# Tuning an antibody interface against a DUF5615 protein

The target is a bacterial protein containing a DUF5615 domain. The antibody Fv approaches a site where a helical surface meets strands and a loop, presenting both hydrophobic and charged side chains.

Target sequence: MNHNSIKFIVDVGVGKSIENYLRDKGYDAKAVREIDPAMSDDNIIRLAATEKRMVVTMDKDFGELVYHSCMDHYGVLLLRLEDATVPEKLEVIKFLLGNYSSKIANCFCVFQKNKFRIKQINKPGYGVKP

Starting Fv: VH: EVQLQQSGPELVKPGASVKISCKASGYTFTDYGINWVKQSHGKSLEWIGNIFPLISRTSYNQKFKGKATLTVDKSSTTAYMELRSLTSEDSAVYYCTRETLLGLGFDYWGQGTTLTVSS VL: DIVMTQSHKFMSTSVGDRVSITCKASQDVGDELAWYQQKPGQSPKLLIYSASNRHTGVPDRFTGSGSGTDFTFTISSVQAEDLAVYYCQQLFSDVPTFGGGTKLEIK

This is the structural model for those sequences.
Amino acid sequence: MNHNSIKFIVDVGVGKSIENYLRDKGYDAKAVREIDPAMSDDNIIRLAATEKRMVVTMDKDFGELVYHSCMDHYGVLLLRLEDATVPEKLEVIKFLLGNYSSKIANCFCVFQKNKFRIKQINKPGYGVKP
Amino acid sequence: EVQLQQSGPELVKPGASVKISCKASGYTFTDYGINWVKQSHGKSLEWIGNIFPLISRTSYNQKFKGKATLTVDKSSTTAYMELRSLTSEDSAVYYCTRETLLGLGFDYWGQGTTLTVSS
Amino acid sequence: DIVMTQSHKFMSTSVGDRVSITCKASQDVGDELAWYQQKPGQSPKLLIYSASNRHTGVPDRFTGSGSGTDFTFTISSVQAEDLAVYYCQQLFSDVPTFGGGTKLEIK
């Protein structure tokens, strides 16, 4: 069994280069862009819960919505890198997964202002009501 | 052995600029953030900003935006801070210091660089 | 900015005594608090991170406790070499801020 086989679902705003990087490294990654680029937040959350996928996003409000949803969630990787270049985004994701992939499963994780914060979720299943 | 070696003391006139260097050794330079801290005479410590050498992105304390500019040279594993439009209020000891991205604290410090701004 | 208050600027103690230094945050910082020692003429040295964890090589006599807004740094048996200024620092916010420092004097 793969011990670090996190499955991902990648929000449209993250970008194709991150989607390709994850697949090139052998991760099971679904891109919302390839399924339905207009998919609602609720449908993305349902798909992530159903398929046991960590949500990758750059949208703070969506990341918090996933974390507080009533459905099971398998973690969030929130990258506050909306203004970064593609090479910068790739270097960050490579660094984070290379150093922290064993620690992020089922966690709410935020990379922002050169810091990486990992919040462990004490219970699987449903999030805290907003 | 992790070491941060800073450039020597500076005596400068008001209105000038200065560039302080911080040479890092003993660890993988691009794996850690570099923070800069000001210590005014007999006063506490003030955070100026940080830089993540891997991607050269900076974050500044709003108080120091326009005053300080942080850069790195990956090939020489050296961080720099430039201070501009110097006044007597900029006279202080300045430190570079290392931090993991997890933000657990500033675990290694340079020896400090004393800046004196005098007319 | 989050204001960190160390209510005592100076504390006097004797070798072998137990001393505690307090630090209060103006808002909840969880456990994201560090303690530093700055001996005369030296740069600061990290002693405690995450409120209660000793940094590598820090002697057992140095401990930290607390969470939220109220934090305590304790030296269980003061040594002569513990003469220093002690600073707390929150790392919760985007702008890490330091306390004003507490100078420990050894009689």
């Amino acid at each position: 069994m793969n011990h670090n086989s996190i499955k991902f679902i990648v929000d449209v705003g993250v970008g194709k280069s991150i989607e390709n990087y994850l697949r090139d490294k052998g991760y099971d990654a679904k891109a919302v862009r390839e399924i339905d680029p207009a998919m609602s937040d609720d449908n993305i959350i349902r798909l992530a819960a159903t398929e046991k996928r960590m949500v990758v996003t750059m949208d703070k409000d969506f990341g918090e919505l996933v974390y507080h949803s009533c459905m099971d969630h398998y973690g969030v990787l929130l990258l506050r890198l909306e203004d970064a270049t593609v090479p910068e985004k790739l270097e960050v994701i490579k660094f984070l997964l290379g150093n922290y992939s064993s620690k992020i499963a089922n966690c709410f994780c935020v990379f922002q202002k050169n810091k990486f914060r990992i919040k462990q979720i004490n219970k699987p299943g449903y999030g805290v009501k907003p | 052995e992790v070491q941060l070696q800073q450039s020597g003391p500076e005596l400068v006139k008001p209105g000038a600029s200065v560039k302080i260097s911080c040479k890092a050794s003993g660890y993988t330079f691009t794996d850690y953030g570099i923070n800069w801290v000001k210590q005014s005479h007999g006063k506490s410590l003030e955070w100026i900003g940080n830089i993540f050498p891997l991607i050269s992105r900076t974050s500044y304390n709003q108080k120091f935006k326009g005053k300080a500019t942080l850069t790195v040279d990956k090939s020489s594993t050296t961080a720099y801070m430039e201070l501009r439009s110097l006044t007597s209020e900029d006279s202080a000891v300045y430190y570079c210091t290392r931090e993991t991205l997890l933000g657990l604290g500033f675990d290694y410090w340079g020896q400090g660089t004393t800046l004196t701004v005098s007319s | 900015d989050i204001v960190m208050t160390q209510s005592h600027k100076f504390m006097s103690t004797s070798v072998g005594d137990r001393v505690s230094i307090t630090c209060k945050a103006s808002q909840d910082v969880g456990d994201e608090l560090a303690w530093y020692q700055q001996k005369p003429g030296q740069s600061p040295k990290l002693l405690i991170y995450s409120a209660s964890n000793r940094h590598t090589g820090v002697p057992d006599r140095f401990t930290g406790s607390g969470s939220g807004t109220d934090f305590t740094f304790t030296i269980s048996s003061v040594q002569a070499e513990d003469l220093a200024v002690y600073y707390c620092q929150q790392l919760f916010s985007d702008v890490p801020t330091f306390g004003g420092g507490t100078k420990l004097e050894i009689k």

The structures and effects described here are computed predictions that no experiment has checked. H: and L: mark the antibody's heavy and light chains, and unprefixed residues belong to the target. Numbering runs sequentially along each chain. Each mutant is built on, and compared with, the best design so far.

## 1. H:F52W

In CDR-H2, H:Phe52 rests against Phe95, Phe111 and Asn114. Tryptophan is predicted to strengthen binding and is kept. It touches the same residues, while H:Ile55 loses Val92. The broader ring probably covers the target's phenylalanines more fully.

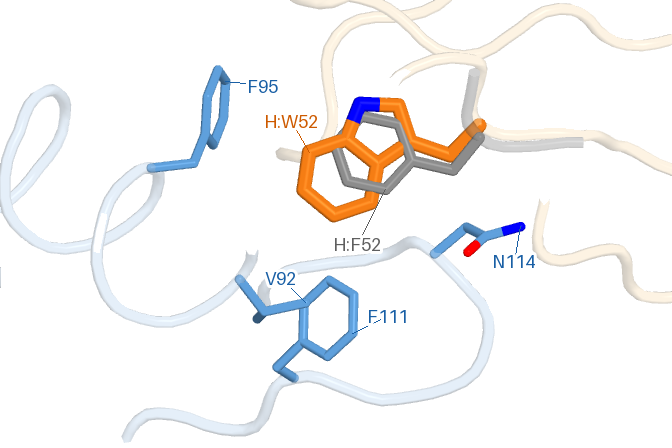
H:F52W near Val92, Phe95, Phe111 and Asn114, with the old side chain gray, the new one orange and target residues blue. Each close-up shows one of several predicted models, with close polar atoms joined by dashes; the text goes by what most predictions agree on, which may be fewer bonds.

## 2. L:F92H

The backbone of L:Phe92, in CDR-L3, hydrogen-bonds to Arg117. With histidine, predicted binding is about the same, so phenylalanine stays. The bond survives, as suits a main-chain interaction. Elsewhere, H:Trp52 gains Val92 and H:Ser59 loses Lys113.

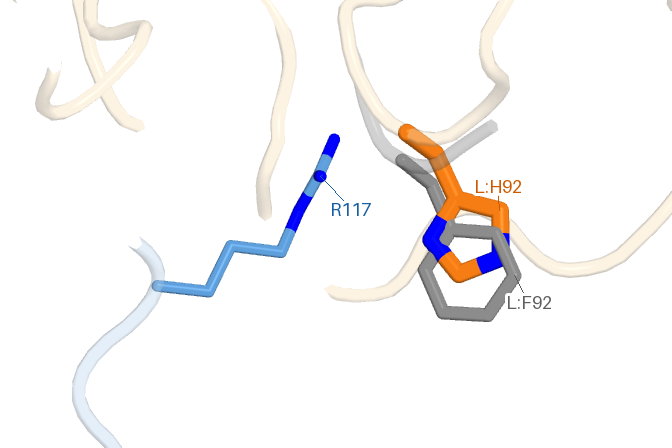
L:F92H beside Arg117.

## 3. H:G33L

H:Gly33, in CDR-H1, has no stable contact with the target. The substitution is predicted to strengthen binding and is carried forward. Leucine reaches Asn114 and Lys115, apparently filling space that glycine leaves empty, while H:Trp52 trades Asn114 for Val92.

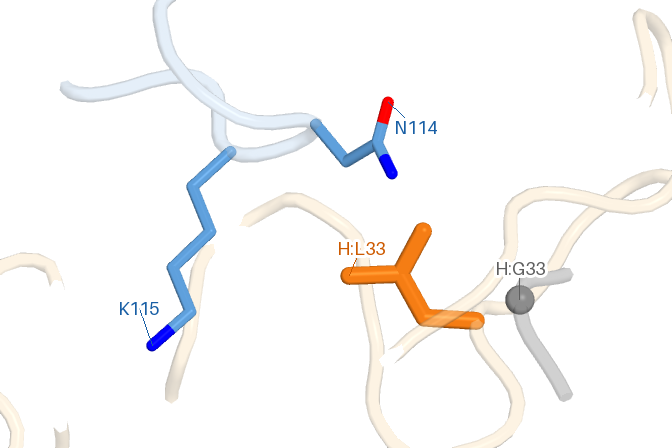
H:G33L with Asn114 and Lys115.

## 4. H:I55L+H:R57L+L:F92K

H:Ile55 touches Glu88 and Glu91. H:Arg57 forms salt bridges with Asp83 and Glu88 and a backbone hydrogen bond to Asn114. L:Phe92 bonds to Arg117 and lies against Tyr126.

The combination is predicted to weaken binding and is dropped. Both backbone bonds persist, but the salt bridges and the packing against Glu88 and Tyr126 disappear. Leucine may suit the polar surroundings of H:57 poorly, though no single substitution can be blamed.

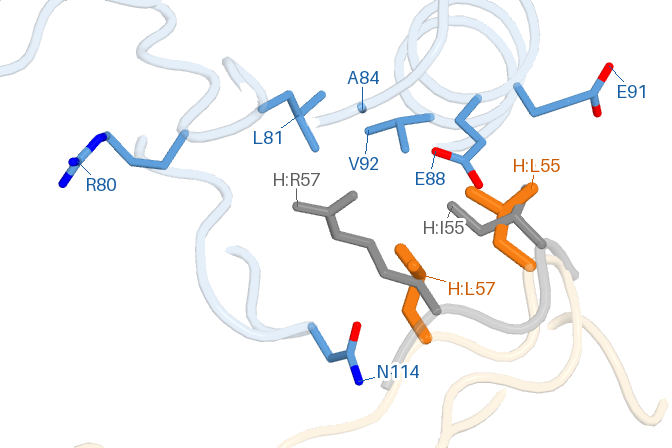
H:R57L and H:I55L near Glu88, Glu91, Val92 and Asn114.

## 5. H:Leu33 background, L:F92H

L:Phe92 now contacts Tyr126 as well as bonding to Arg117. Histidine again leaves predicted binding essentially unchanged and is not adopted. The backbone bond remains, H:Trp52 regains Asn114, and the Tyr126 contact goes, suggesting that it contributes little.

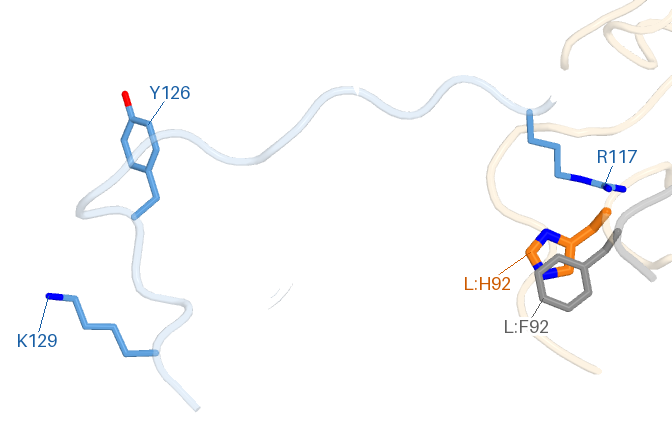
L:F92H with Arg117, Tyr126 and Lys129.

## 6. H:N50W+H:W52Y+H:E99W

H:Asn50 hydrogen-bonds to Asn114, H:Trp52 covers Val92, Phe95 and Phe111, and H:Glu99 in CDR-H3 pairs with Lys115. This mutant is predicted to weaken binding greatly and is discarded. The antibody can no longer be placed reliably, so new contacts cannot be described. Large rings replacing the polar side chains may crowd the interface.

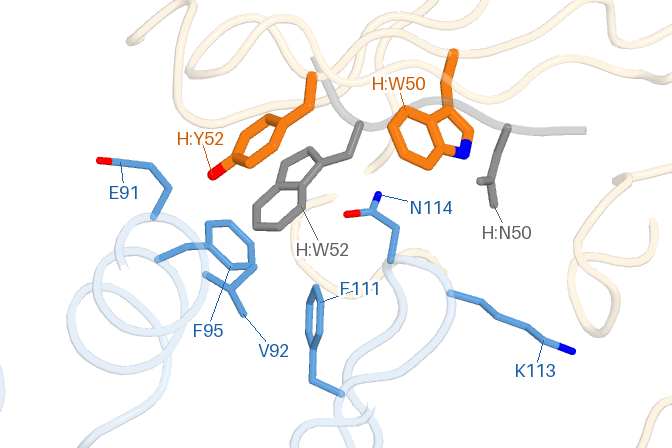
H:W52Y and H:N50W with Val92, Phe95, Phe111 and Asn114.

## 7. H:N50Y+H:S59R+L:P96A

H:Asn50 bonds to Asn114, H:Ser59 grazes Lys113 and Asn114, and L:Pro96 has no lasting target contact. Together, the substitutions are predicted to weaken binding and are set aside.

H:Tyr50 bonds to the Lys113 backbone and presses against Asn114 and Lys115, but H:Leu33 and H:Arg57 lose their hold on Asn114. H:Arg59 brings positive charge close to Lys113. Crowding and repulsion are both plausible causes.

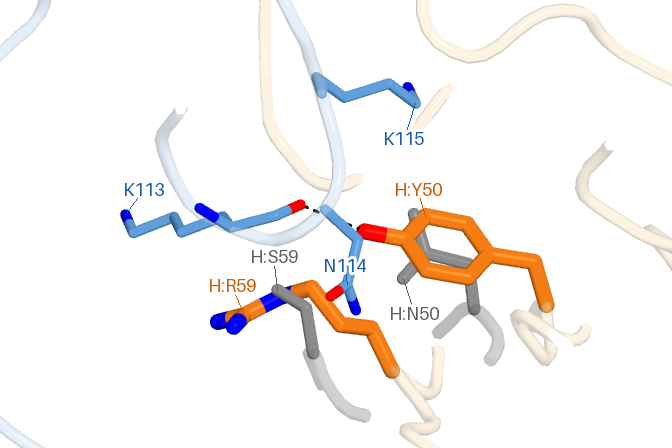
H:N50Y and H:S59R beside Lys113, Asn114 and Lys115.

## 8. L:D28I

L:Asp28, in CDR-L1, does not consistently reach the target. Isoleucine makes no appreciable difference to predicted binding and is not kept. It forms no stable contact either, so the position seems peripheral.

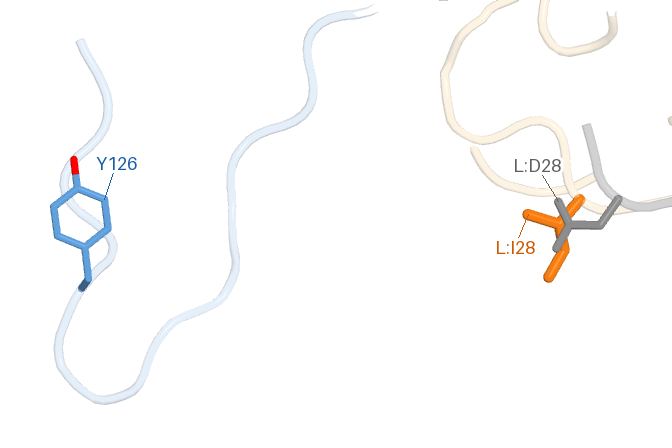
L:D28I shown with Tyr126.

## 9. H:R57S+H:E99S+H:L102I

H:Arg57 pairs with Asp83 and Glu88, H:Glu99 pairs with Lys115, and H:Leu102 sits against Tyr100 and Phe116. The mutant is predicted to strengthen binding and becomes the best design so far.

The salt bridges from H:57 and H:99 vanish. H:Ser57 keeps the backbone bond to Asn114 and adds a side-chain bond, while H:Ile102 retains leucine's partners. Lys115 now pairs with L:Glu32 and bonds to the L:Leu91 backbone, which releases Arg117. H:Leu101 gains Phe111, and H:Ile55 loses Glu91. Smaller side chains may allow a better fit around Asn114 and Lys115, but their contributions are not separated.

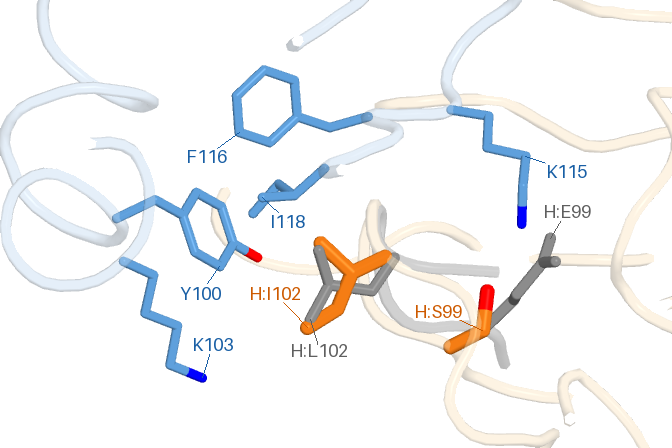
H:L102I and H:E99S with Tyr100, Lys115 and Phe116.

## 10. H:I102L+L:G30D+L:V95T

H:Ile102 contacts Tyr100 and Phe116, whereas L:Gly30 and L:Val95 have no regular target partners. Predicted binding holds level, and the mutant is not adopted. Leucine meets the same rings, and the new light-chain residues engage nothing. This suggests that mutant 9 owes more to its serines than to its isoleucine.

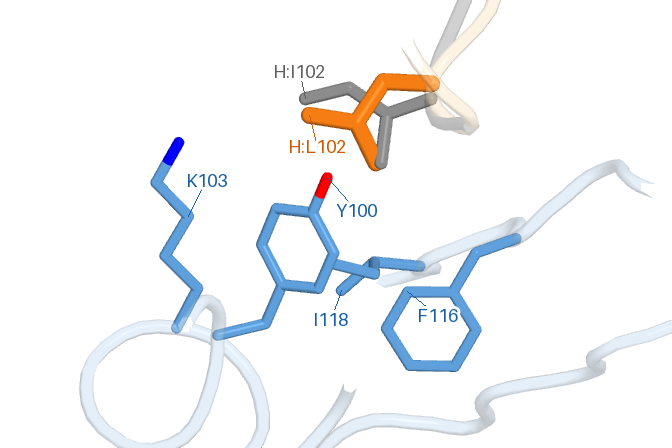
H:I102L near Tyr100, Lys103, Phe116 and Ile118.

## 11. H:S57P+H:I102K+L:G30N

H:Ser57 bonds to Asn114 through backbone and side chain, H:Ile102 lies against Tyr100 and Phe116, and L:Gly30 stands clear. These substitutions are predicted to weaken binding sharply and are dropped.

Proline retains only the backbone bond, lysine loses Phe116, and L:Asn30 finds no partner. L:Asp94 also loses its salt bridge to Arg117. A charge on the aromatic patch and a constrained CDR-H2 could each contribute.

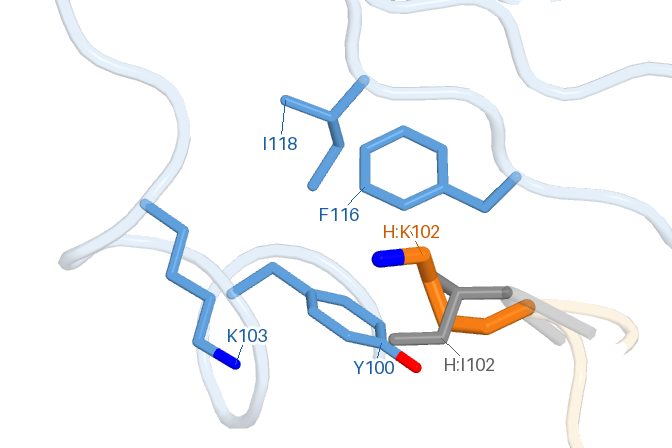
H:I102K near Tyr100, Lys103, Phe116 and Ile118.

## 12. H:S57D

Here H:Ser57, with its hydrogen bonds to Asn114, changes alone. Aspartate is predicted to weaken binding, so serine stays. The new residue keeps the backbone bond and touches Asn114, but the side-chain bond is gone. That loss may explain the result, as may negative charge near Asp83 and Glu88, which arginine reached from this position.

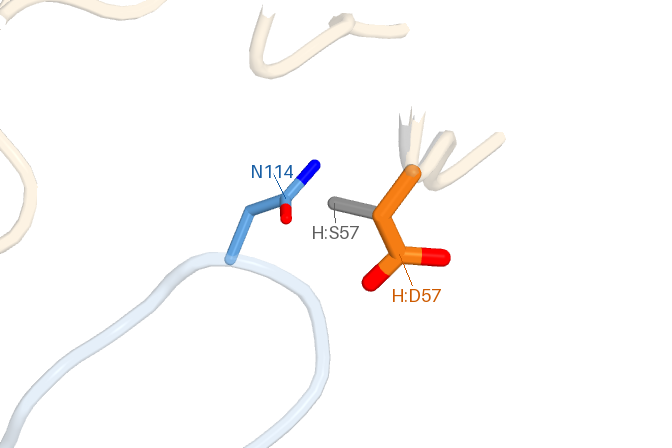
H:S57D beside Asn114.

## 13. H:S59E

H:Ser59 rests against Lys113. Glutamate has little effect on predicted binding and is not retained. It touches Lys113 and Asn114 without forming a salt bridge, which may be why the complementary charge brings no benefit. Elsewhere, L:Glu32 gains a salt bridge to Arg117.

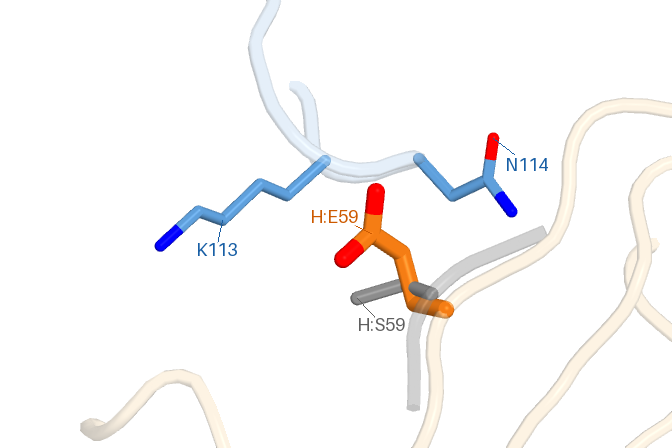
H:S59E with Lys113 and Asn114.

## 14. H:I51M+L:V29L+L:D94S

H:Ile51 brushes Asn114, L:Val29 makes no stable contact, and L:Asp94 forms salt bridges with Lys113 and Arg117. The mutant is predicted to bind about as well as its parent, which is retained.

H:Met51 and L:Leu29 remain marginal. L:Ser94 still touches Lys113 but loses the salt bridges. L:Glu32 picks up Arg117, perhaps compensating, and H:Leu101 gains Asn114.

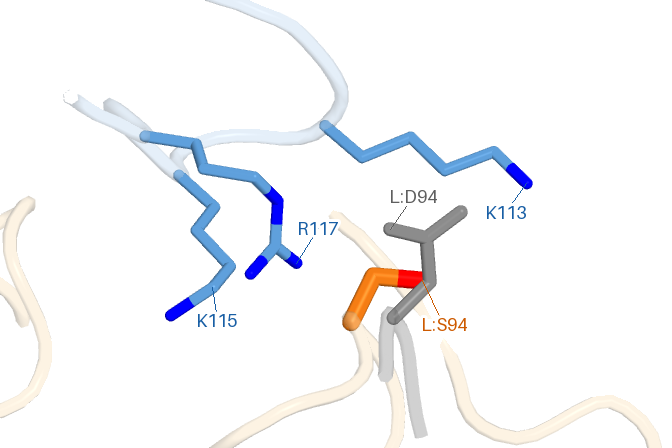
L:D94S with Lys113, Lys115 and Arg117.

## 15. H:I51L

H:Ile51 only skims Asn114. Predicted binding is much the same with leucine, so isoleucine stays. The contact remains faint, suggesting that this side chain does little for recognition.

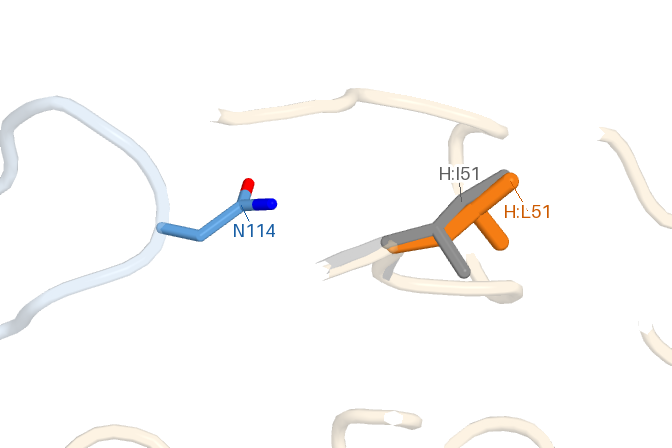
H:I51L near Asn114.

## 16. H:T100S

H:Thr100, in CDR-H3, lightly touches the target's Tyr100. Serine leaves predicted binding essentially unaltered and is not adopted. The contact fades with the missing methyl group and was probably too slight to matter.

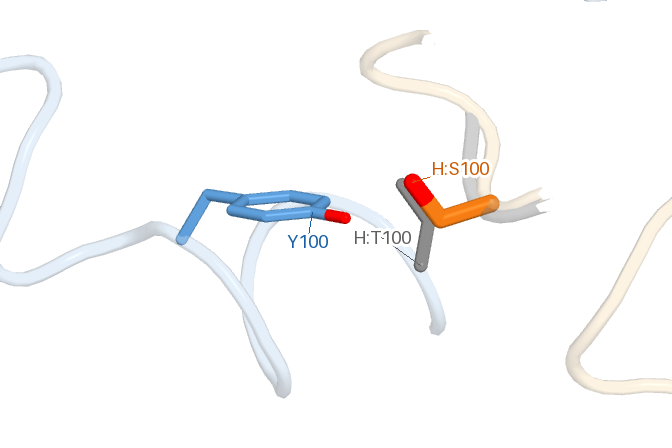
H:T100S near the target's Tyr100.

## The resulting design

The best design overall is mutant 9, carrying H:G33L+H:F52W+H:R57S+H:E99S+H:L102I. It is predicted to bind far more strongly than the starting Fv, with a confidently modelled interface.

Final Fv: VH: EVQLQQSGPELVKPGASVKISCKASGYTFTDYLINWVKQSHGKSLEWIGNIWPLISSTSYNQKFKGKATLTVDKSSTTAYMELRSLTSEDSAVYYCTRSTLIGLGFDYWGQGTTLTVSS VL: DIVMTQSHKFMSTSVGDRVSITCKASQDVGDELAWYQQKPGQSPKLLIYSASNRHTGVPDRFTGSGSGTDFTFTISSVQAEDLAVYYCQQLFSDVPTFGGGTKLEIK

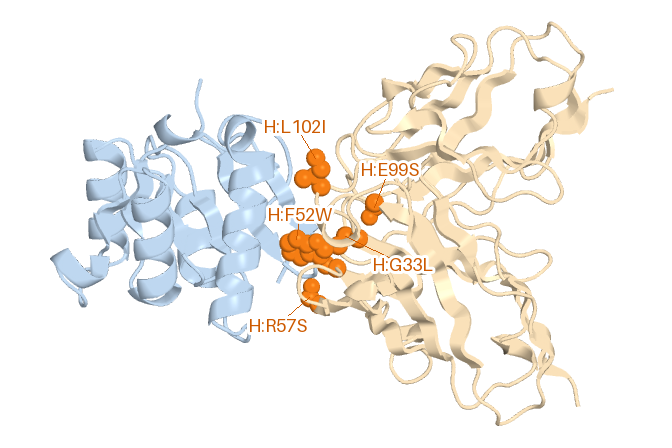
The final complex, with the target pale blue, the antibody pale orange and side chains that differ from the start as orange spheres.

## What this target wants from a binder

The predictions favor hydrophobic coverage of Val92, Phe95, Tyr100, Phe111 and Phe116. Tryptophan at H:52 is central, flanked by H:Leu54 and H:Ile55. H:Leu101 adds packing and a backbone hydrogen bond to Phe116, and H:102 accepts leucine or isoleucine.

Around Asn114, they favor leucine at H:33 for packing and compact, neutral hydrogen-bonding residues, H:Asn50 and H:Ser57. Serine at H:99 accompanies a rearrangement in which L:Glu32 pairs with Lys115. The backbones of L:91 and L:92 hold Lys115 and Arg117, while the salt bridges of L:Asp94 appear replaceable.

Aspartate at H:57 is disfavored on its own. Large aromatics at H:50 and H:99, leucine or proline at H:57, arginine at H:59 and lysine at H:102 also look best avoided, although each appears only alongside other substitutions. Overall, the predictions favor close packing and well-placed hydrogen bonds over simply accumulating salt bridges.